The target is a DUF3263 domain-containing protein from Actinomycetota.

Target sequence: MAQALQSTTTPPSTPLTEQEMAILDFEKCWWQAKVSKETEIRDRFGITIARYYQILNSLLDRPEALCHDPLLVKRLRRLREQRQRERSASRLTSR

Starting minibinder sequence: NSEREEDEEYLIYLKEELEDAKEYAAEYKKNLGDPEDRKIYRQLMKMIKALEKEIKRVERRMNQ

Backbone model:
């Protein structure tokens, strides 16, 4: 598992991996590309949309992500709070 | 159907981000005389267009 992330690189003093930083950077500017977000995520990260948002949402709780891009993280935390209100009202999926 | 559930969840994220971008754009639109605010407004409008396009693509796929 660690092999896919090139974990042999010396990380900075923060625990964010290069892929985690790239996900934050992509979320900040994905709309500048001519290609759909879904296609770019598959091409860049090799993951599904569901996995992408799971990782992104997890990153929002990390202080290292806040340090990396405070404006993005603060905005996305605000969106998550709004989503919490709405998704709680319309949960239909079971486990 | 798992493909439909994934599309529905993706639409939720896209529509929430679109709503947020529109709210920010409306705030910056009030002060377009300031060149910094105008630059931010233009970036928000590009993001809104991209979000609308992506939403339409997903919705079209869901409707066949």
């Amino acid at each position: 598992m660690a092999q896919a992330l090139q974990s042999t690189t010396t990380p900075p003093s923060t625990p964010l991996t290069e892929q985690e930083m790239a996900i934050l950077d992509f979320e900040k500017c994905w709309w500048q590309a001519k290609v759909s977000k879904e296609t770019e995520i598959r091409d860049r990260f090799g993951i599904t949309i569901a996995r992408y948002y799971q990782i992104l949402n997890s990153l929002l709780d990390r202080p290292e992500a806040l340090c990396h891009d405070p404006l993005l993280v603060k905005r996305l935390r605000r969106l998550r709070e709004q989503r919490q209100r709405e998704r709680s009202a319309s949960r239909l999926t079971s486990r | 159907n798992s493909e439909r559930e994934e599309d529905e969840e993706y639409l939720i994220y896209l529509k929430e981000e679109l709503e947020d971008a529109k709210e920010y754009a409306a705030e910056y639109k009030k002060n377009l005389g300031d060149p910094e605010d105008r630059k931010i407004y233009r970036q928000l409008m590009k993001m809104i267009k991209a979000l609308e396009k992506e939403i339409k693509r997903v919705e079209r796929r869901m409707n066949q």

All structures and binding effects described here are computed predictions, not measurements.

## Design 1

The binder bearing Leu51Phe is predicted to hold the target far less well than the starting sequence, which remains the working design. Leu51, in the binder's second helix, rests against target Trp30, and phenylalanine meets the same ring. The contacts alone do not explain the loss, although a larger, more rigid side chain may fit this spot poorly.

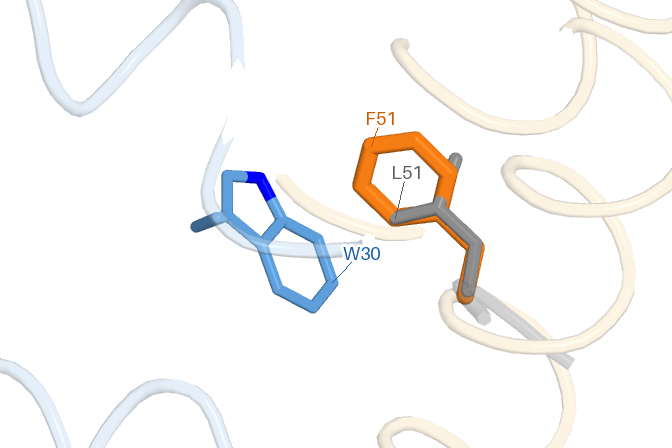
Leu51Phe beside target Trp30, with the old side chain in gray, the new one in orange and the target in blue. In every panel, a dashed line is a polar contact in that particular model; the text counts only contacts that most of the models share.

## Design 2

With Glu9Tyr+Met47His in place, the binder is expected to bind much more loosely. Glu9, in the first helix, has no stable target contact at this stage, whereas Met47, in the second, lies against target Trp31. The variant cannot be placed reliably on the target, so its contacts are unknown and neither substitution can be singled out. Both are discarded.

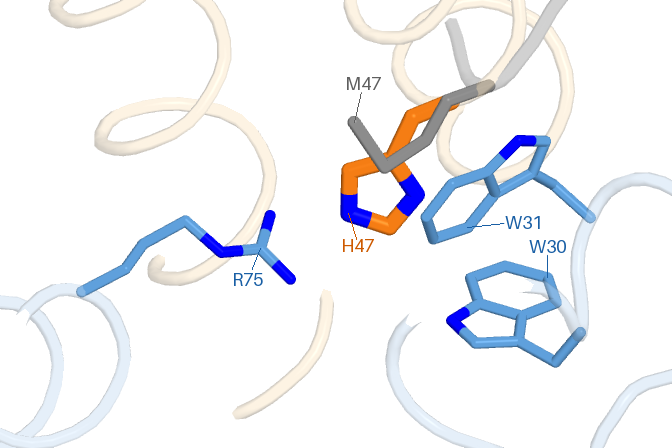
Met47His with target Trp30, Trp31 and Arg75.

## Design 3

Introduced into the working design, Arg61Tyr loosens predicted binding. Arg61, near the end of the second helix, forms a salt bridge with target Glu38, while the neutral tyrosine finds no lasting partner. Loss of the charge pair probably outweighs a new contact between binder Glu6 and target Ala50. Arg61 is retained.

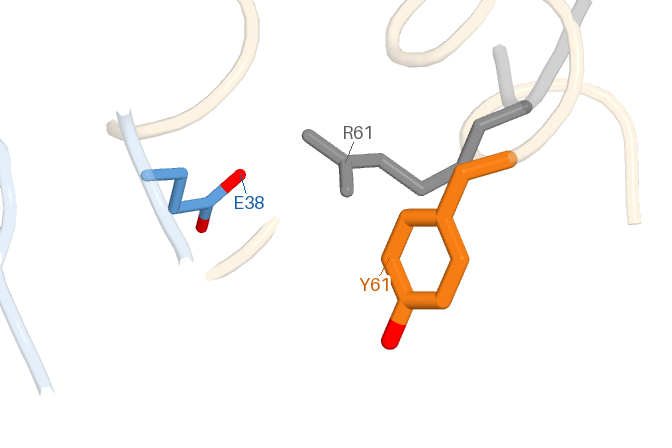
Arg61Tyr with target Glu38.

## Design 4

The computed ranking places Arg57Leu about level with the working design, which stays unchanged. Arg57, in the second helix, lies against target Ser36 and hydrogen bonds to it; leucine only grazes the serine. The hydrogen bond therefore appears dispensable, at least when the replacement is well suited to a helix.

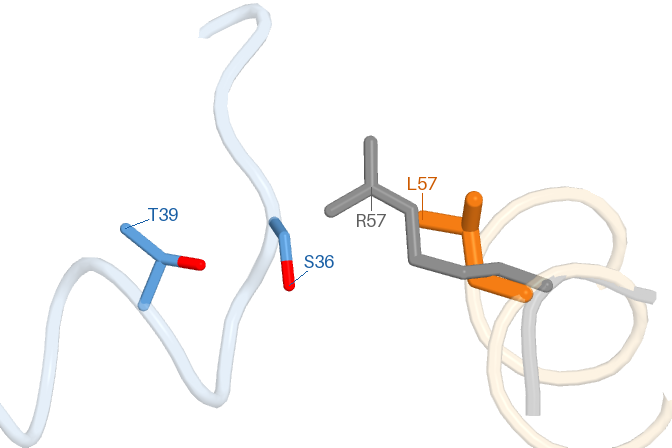
Arg57Leu with target Ser36 and Thr39.

## Design 5

The predicted effect of Leu51Met is reduced target engagement. Methionine keeps the contact with target Trp30, but binder Tyr10 loses its packing and backbone hydrogen bond with target Glu38, and binder Gln43 loses its packing against target Trp31. Binder Glu6 gains a contact with target Ala50. These scattered changes suggest that the shape of residue 51 influences how both helices sit. Leucine stays.

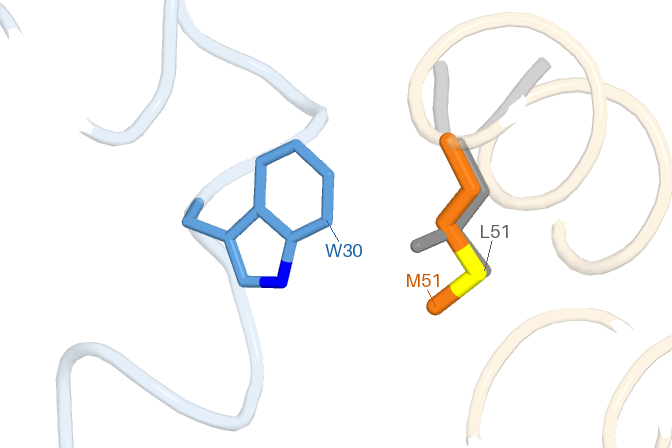
Leu51Met against target Trp30.

## Design 6

Modelling suggests that Arg57Thr hinders recognition of the target, and it is not kept. The short threonine has no persistent contact, giving up both the hydrogen bond and the packing with target Ser36. Because leucine gives up nearly as much without penalty, the cause may instead be that threonine, branched at its β-carbon, is less suited to a helix.

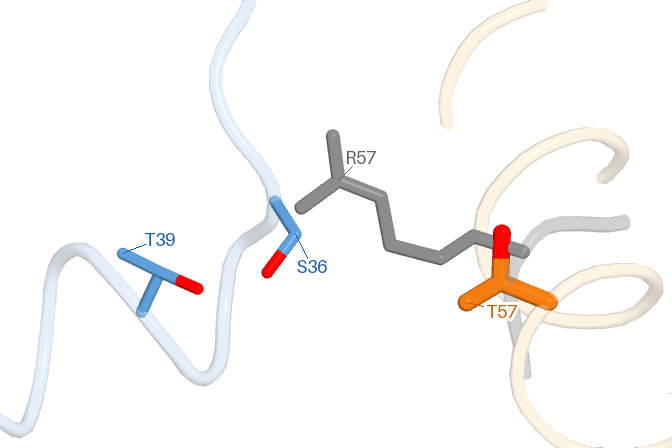
Arg57Thr with target Ser36 and Thr39.

## Design 7

A binder carrying Leu51Ile+Arg61Gly is predicted to bind far more weakly than the working design. Isoleucine still meets target Trp30, as binder Glu54 now does, but glycine removes the salt bridge to target Glu38. The hydrogen bond from binder Tyr10 to the Glu38 backbone also disappears, along with the packing of binder Gln43 against target Trp31. Altered shape at 51 and lost charge at 61 could both contribute, and neither is carried forward.

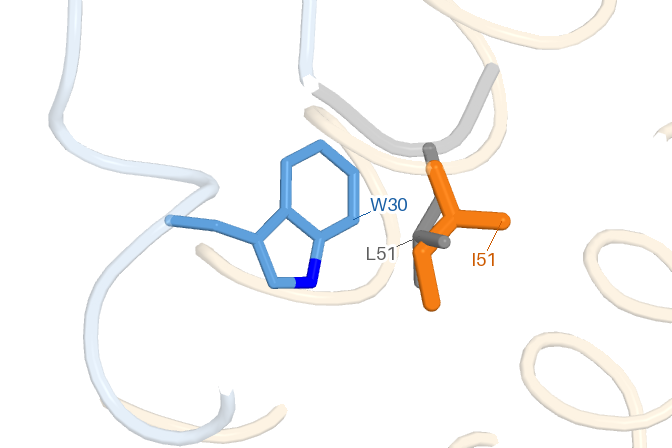
Leu51Ile against target Trp30.

## Design 8

Once Tyr10Ile+Glu17His is introduced, modelled binding is much looser. In the first helix, Tyr10 lies against target Glu38, Ile49 and Tyr53 and hydrogen bonds to the Glu38 backbone, while Glu17 pairs with target Lys37 close to the like-charged target Glu27. The variant yields no dependable bound arrangement. Removal of the broad aromatic surface, the charge pair or both may be responsible, and the pair is dropped.

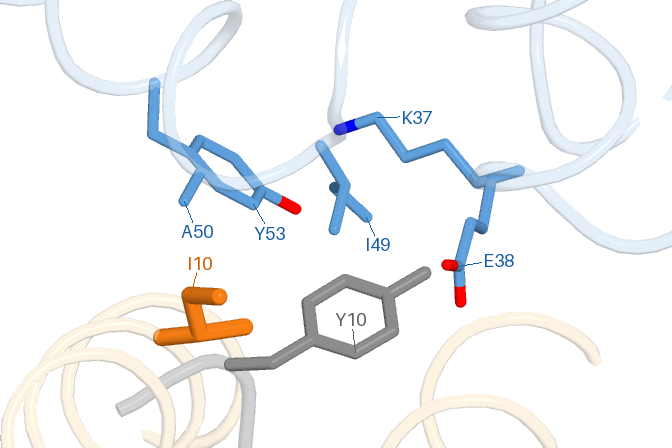
Tyr10Ile with target Lys37, Glu38, Ile49, Ala50 and Tyr53.

## Design 9

Built into the working design, Tyr24Lys+Ala50Phe greatly weakens predicted binding and is rejected. Tyr24, in the first helix, lies along target Arg75 and Arg78 and hydrogen bonds to the latter; lysine trades this for a positive charge near Arg75, which is probably repulsive. Ala50, in the second helix, touches target Trp30 and Trp31, and phenylalanine additionally reaches target Ala33, Ser36 and Lys37. Binder Tyr13 and Gln43 lose packing, so the added bulk may displace the binder, although the two effects are not separated.

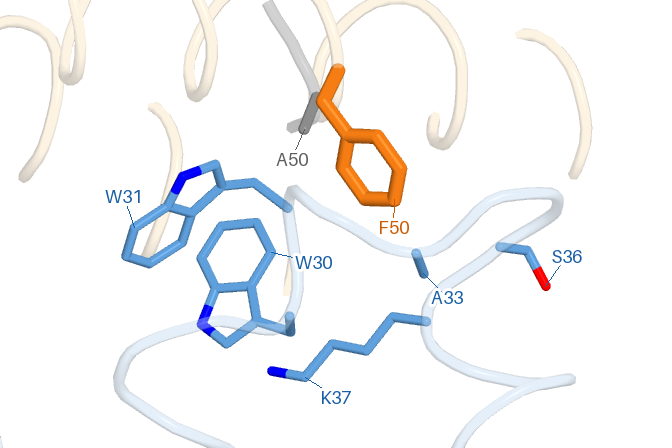
Ala50Phe with target Trp30, Trp31, Ala33, Ser36 and Lys37.

## Design 10

The calculation puts Tyr10Met far below the working design. Tyrosine spans target Glu38, Ile49 and Tyr53, whereas with methionine the binder has no trustworthy placement. This single substitution isolates position 10 and suggests that hydrophobicity alone is insufficient, with the flat, rigid ring probably acting as an anchor. Tyr10 is kept.

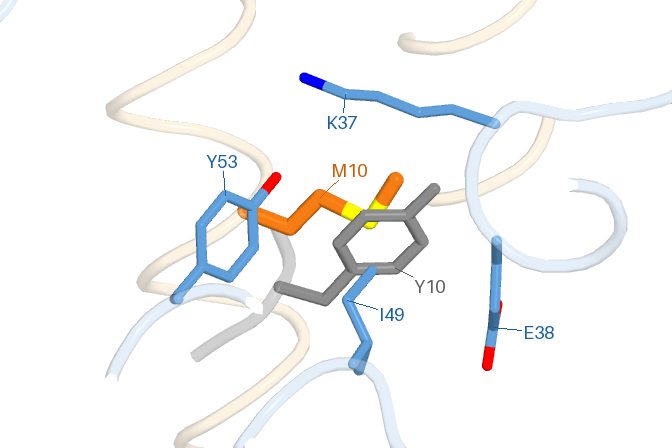
Tyr10Met with target Lys37, Glu38, Ile49 and Tyr53.

## Design 11

With Arg61Lys, predicted target engagement is comparable to that of the working design, which keeps its arginine. Lysine preserves the salt bridge to target Glu38, supporting the inference that positive charge is what matters here. Binder Tyr10 loses its hydrogen bond to the Glu38 backbone at no evident cost.

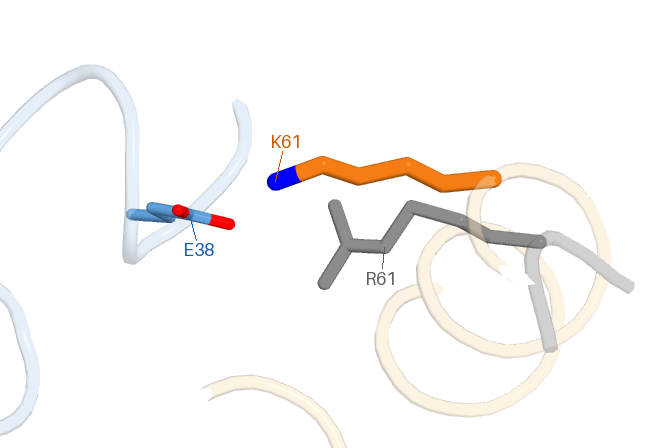
Arg61Lys with target Glu38.

## Design 12

The model indicates that Gln43Ile+Arg57Val severely impairs recognition of the target. The original residues, both in the second helix, contact target Trp31 and Ser36, respectively. The variant's position is too uncertain for new contacts to be assigned. Two β-branched residues may destabilize this helix, but their separate effects are unknown, and neither is adopted.

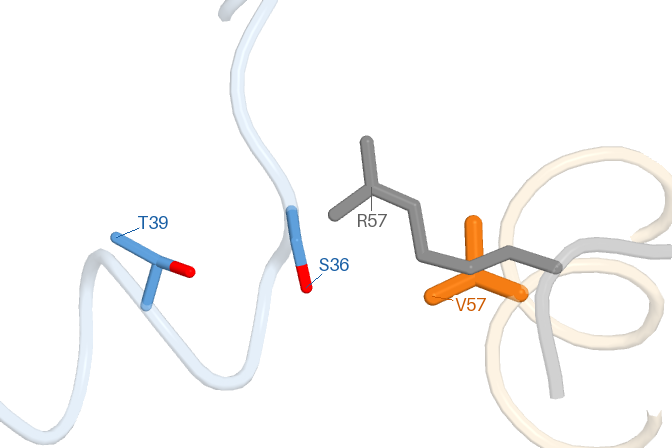
Arg57Val with target Ser36 and Thr39.

## Design 13

The binder bearing Glu16Val is predicted to hold the target better and becomes the working design. Glu16, in the first helix, forms a salt bridge with target Arg83 but also sits near the negative target Glu86. Valine keeps the packing against Arg83 and adds target Leu79 and Gln82. Nonpolar contact and relief of repulsion plausibly outweigh the lost salt bridge.

Nearby, binder Ile12 now meets target Arg83, and binder Glu17 switches its salt bridge from target Lys37 to Arg75 while touching Leu79. Binder Tyr10 loses its hydrogen bond, and binder Gln43 its packing against target Trp31.

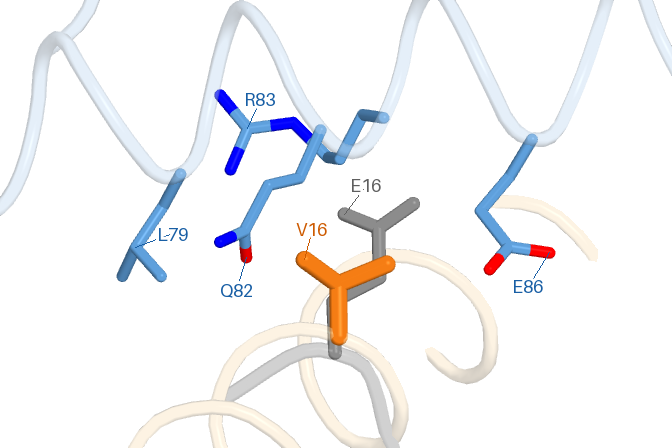
Glu16Val with target Leu79, Gln82, Arg83 and Glu86.

## Design 14

With Ala21Thr in place, the binder is expected to bind about as before. Ala21, in the first helix, has no consistent target partner, while the threonine hydroxyl hydrogen bonds to target Arg75. The new bond may merely offset the cost of shedding water or of placing threonine in a helix. The substitution is not carried forward.

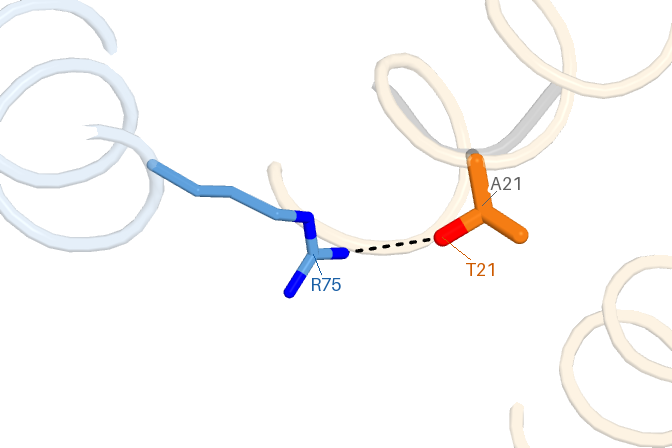
Ala21Thr with target Arg75.

## Design 15

Added to the working design, Ala50Ile+Arg57Leu sharply loosens computed binding and is set aside. Isoleucine touches target Trp30 and Trp31 as alanine does, while leucine loses the contact with target Ser36. Binder Glu54 loses its packing against target Lys37 and its hydrogen bond to the Glu38 backbone, and binder Glu17 returns from target Arg75 to Lys37. Since Arg57Leu alone is neutral in an earlier background, bulk at position 50 is the likelier cause.

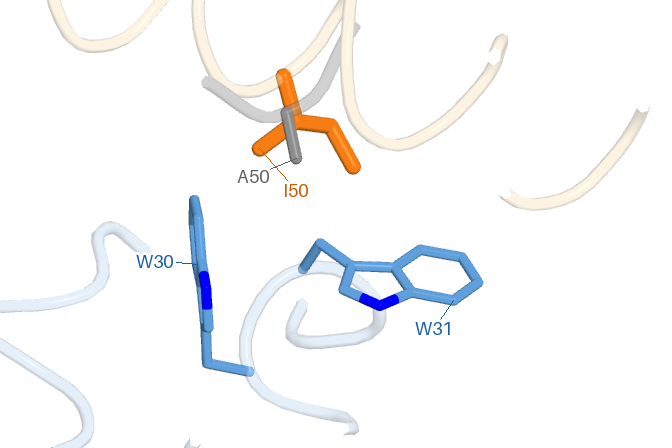
Ala50Ile against target Trp30 and Trp31.

## Design 16

Ala50Leu ranks below the working design in predicted binding. Leucine keeps the contacts with target Trp30 and Trp31 and reaches Lys34. Binder Tyr10 regains its hydrogen bond and Glu17 its salt bridge to target Lys37, but binder Glu17, Tyr24 and Glu54 lose packing against target Leu79, Arg78 and Lys37, respectively. Alanine is retained; its small size probably lets the binder settle closely.

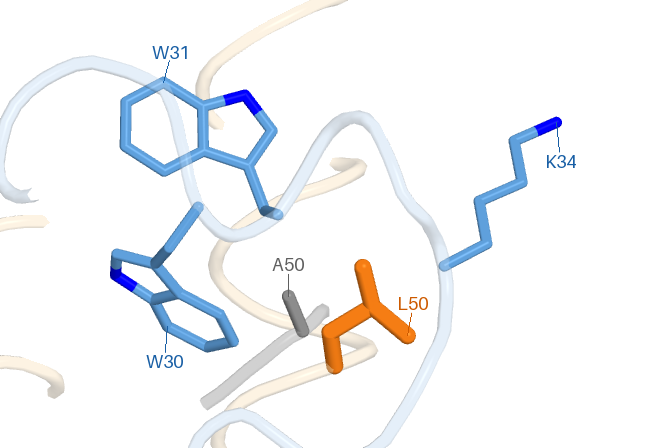
Ala50Leu with target Trp30, Trp31 and Lys34.

## Design 17

The modelled effect of Gln43Glu+Met47Lys is improved target engagement, and both substitutions enter the working design. Gln43 only brushes target Trp31, whereas glutamate rests against it and hydrogen bonds to both Trp31 and Gln32. Lys47 preserves the methionine's contact with Trp31, although its charge lies near target Arg75. Binder Glu17 and Tyr24 lose packing against target Leu79 and Arg78, respectively. A carboxylate is a good hydrogen bond acceptor, which could explain the gain, but neither substitution is tested alone.

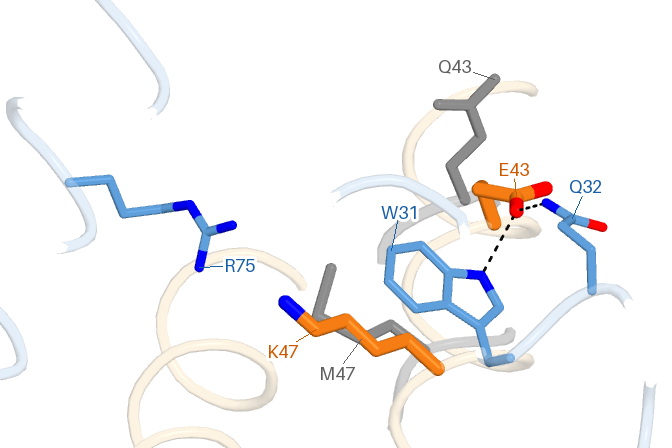
Gln43Glu+Met47Lys with target Trp31, Gln32 and Arg75.

## Design 18

Modelling suggests that Glu9Pro+Glu54Arg strongly hinders recognition, and the pair is discarded. In the working design, Glu9 now forms a salt bridge with target Arg87, and Glu54, in the second helix, hydrogen bonds to target Ser36 and the backbone of Lys37 and Glu38. The variant docks differently, with proline making no stable contact and arginine just skimming target Lys34. Proline may disrupt the first helix, and an arginine side chain cannot accept hydrogen bonds as glutamate does; either could account for the loss.

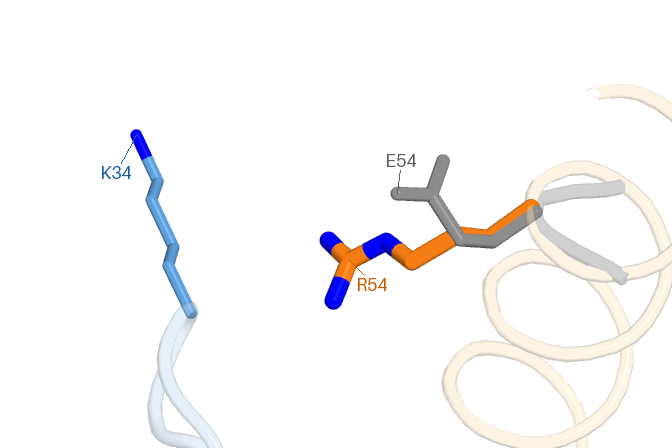
Glu54Arg with target Lys34, the old binder being superimposed on the new pose.

## Design 19

A binder carrying Ala50Ile+Arg57Gln is predicted to bind less well than the working design and is not adopted. Isoleucine adds target Lys34 to the tryptophan contacts. Glutamine forfeits the interactions of Arg57 with target Ser36 and the salt bridge it now makes to target Glu38. Binder Glu54 loses its hydrogen bonds to the target backbone, and binder Asp7 approaches the like-charged Glu38. Crowding at position 50 again fits the result, although the change at 57 may contribute.

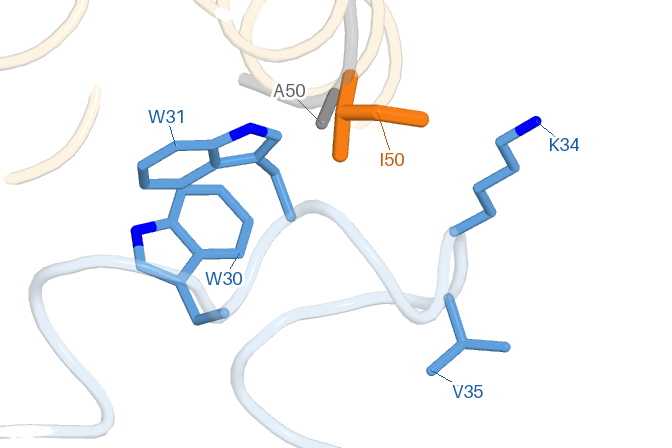
Ala50Ile with target Trp30, Trp31, Lys34 and Val35.

## Final design and target preferences

The best design overall is Design 17, which carries Glu16Val+Gln43Glu+Met47Lys. It ranks far above the starting sequence in predicted binding, and its interface is modelled with confidence.

Final sequence: NSEREEDEEYLIYLKVELEDAKEYAAEYKKNLGDPEDRKIYRELMKKIKALEKEIKRVERRMNQ

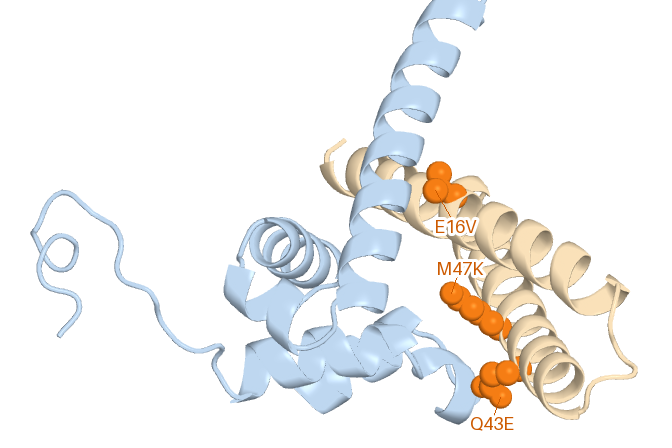
The final complex, with the target in pale blue, the binder in pale orange and side chains that differ from the start as orange spheres.

On the binder's first helix, the predictions favor tyrosine at 10, against target Glu38, Ile49 and Tyr53, where the ring appears more important than the hydrogen bond. They also favor a compact nonpolar residue at 16, against target Leu79, Gln82 and Arg83. Acidic binder residues at 9, 17 and 20 pair with the target's arginines, and Tyr24 hydrogen bonds to target Arg78, although none of these four is varied alone.

On the second helix, the predictions favor alanine at 50 and leucine at 51 against the target's tryptophan patch, with Glu43 and Lys47 together at target Trp31. Glutamate at 54 appears to suit target Ser36 and the adjoining backbone, and either arginine or lysine at 61 complements target Glu38. Position 57 accepts leucine as well as arginine in the starting background.

The predictions disfavor enlarging residue 50, reshaping Leu51, removing the ring at 10 or the charge at 61, and β-branching at 57. Proline at 9, lysine at 24 and arginine at 54 are also suspect, though only on the evidence of paired substitutions.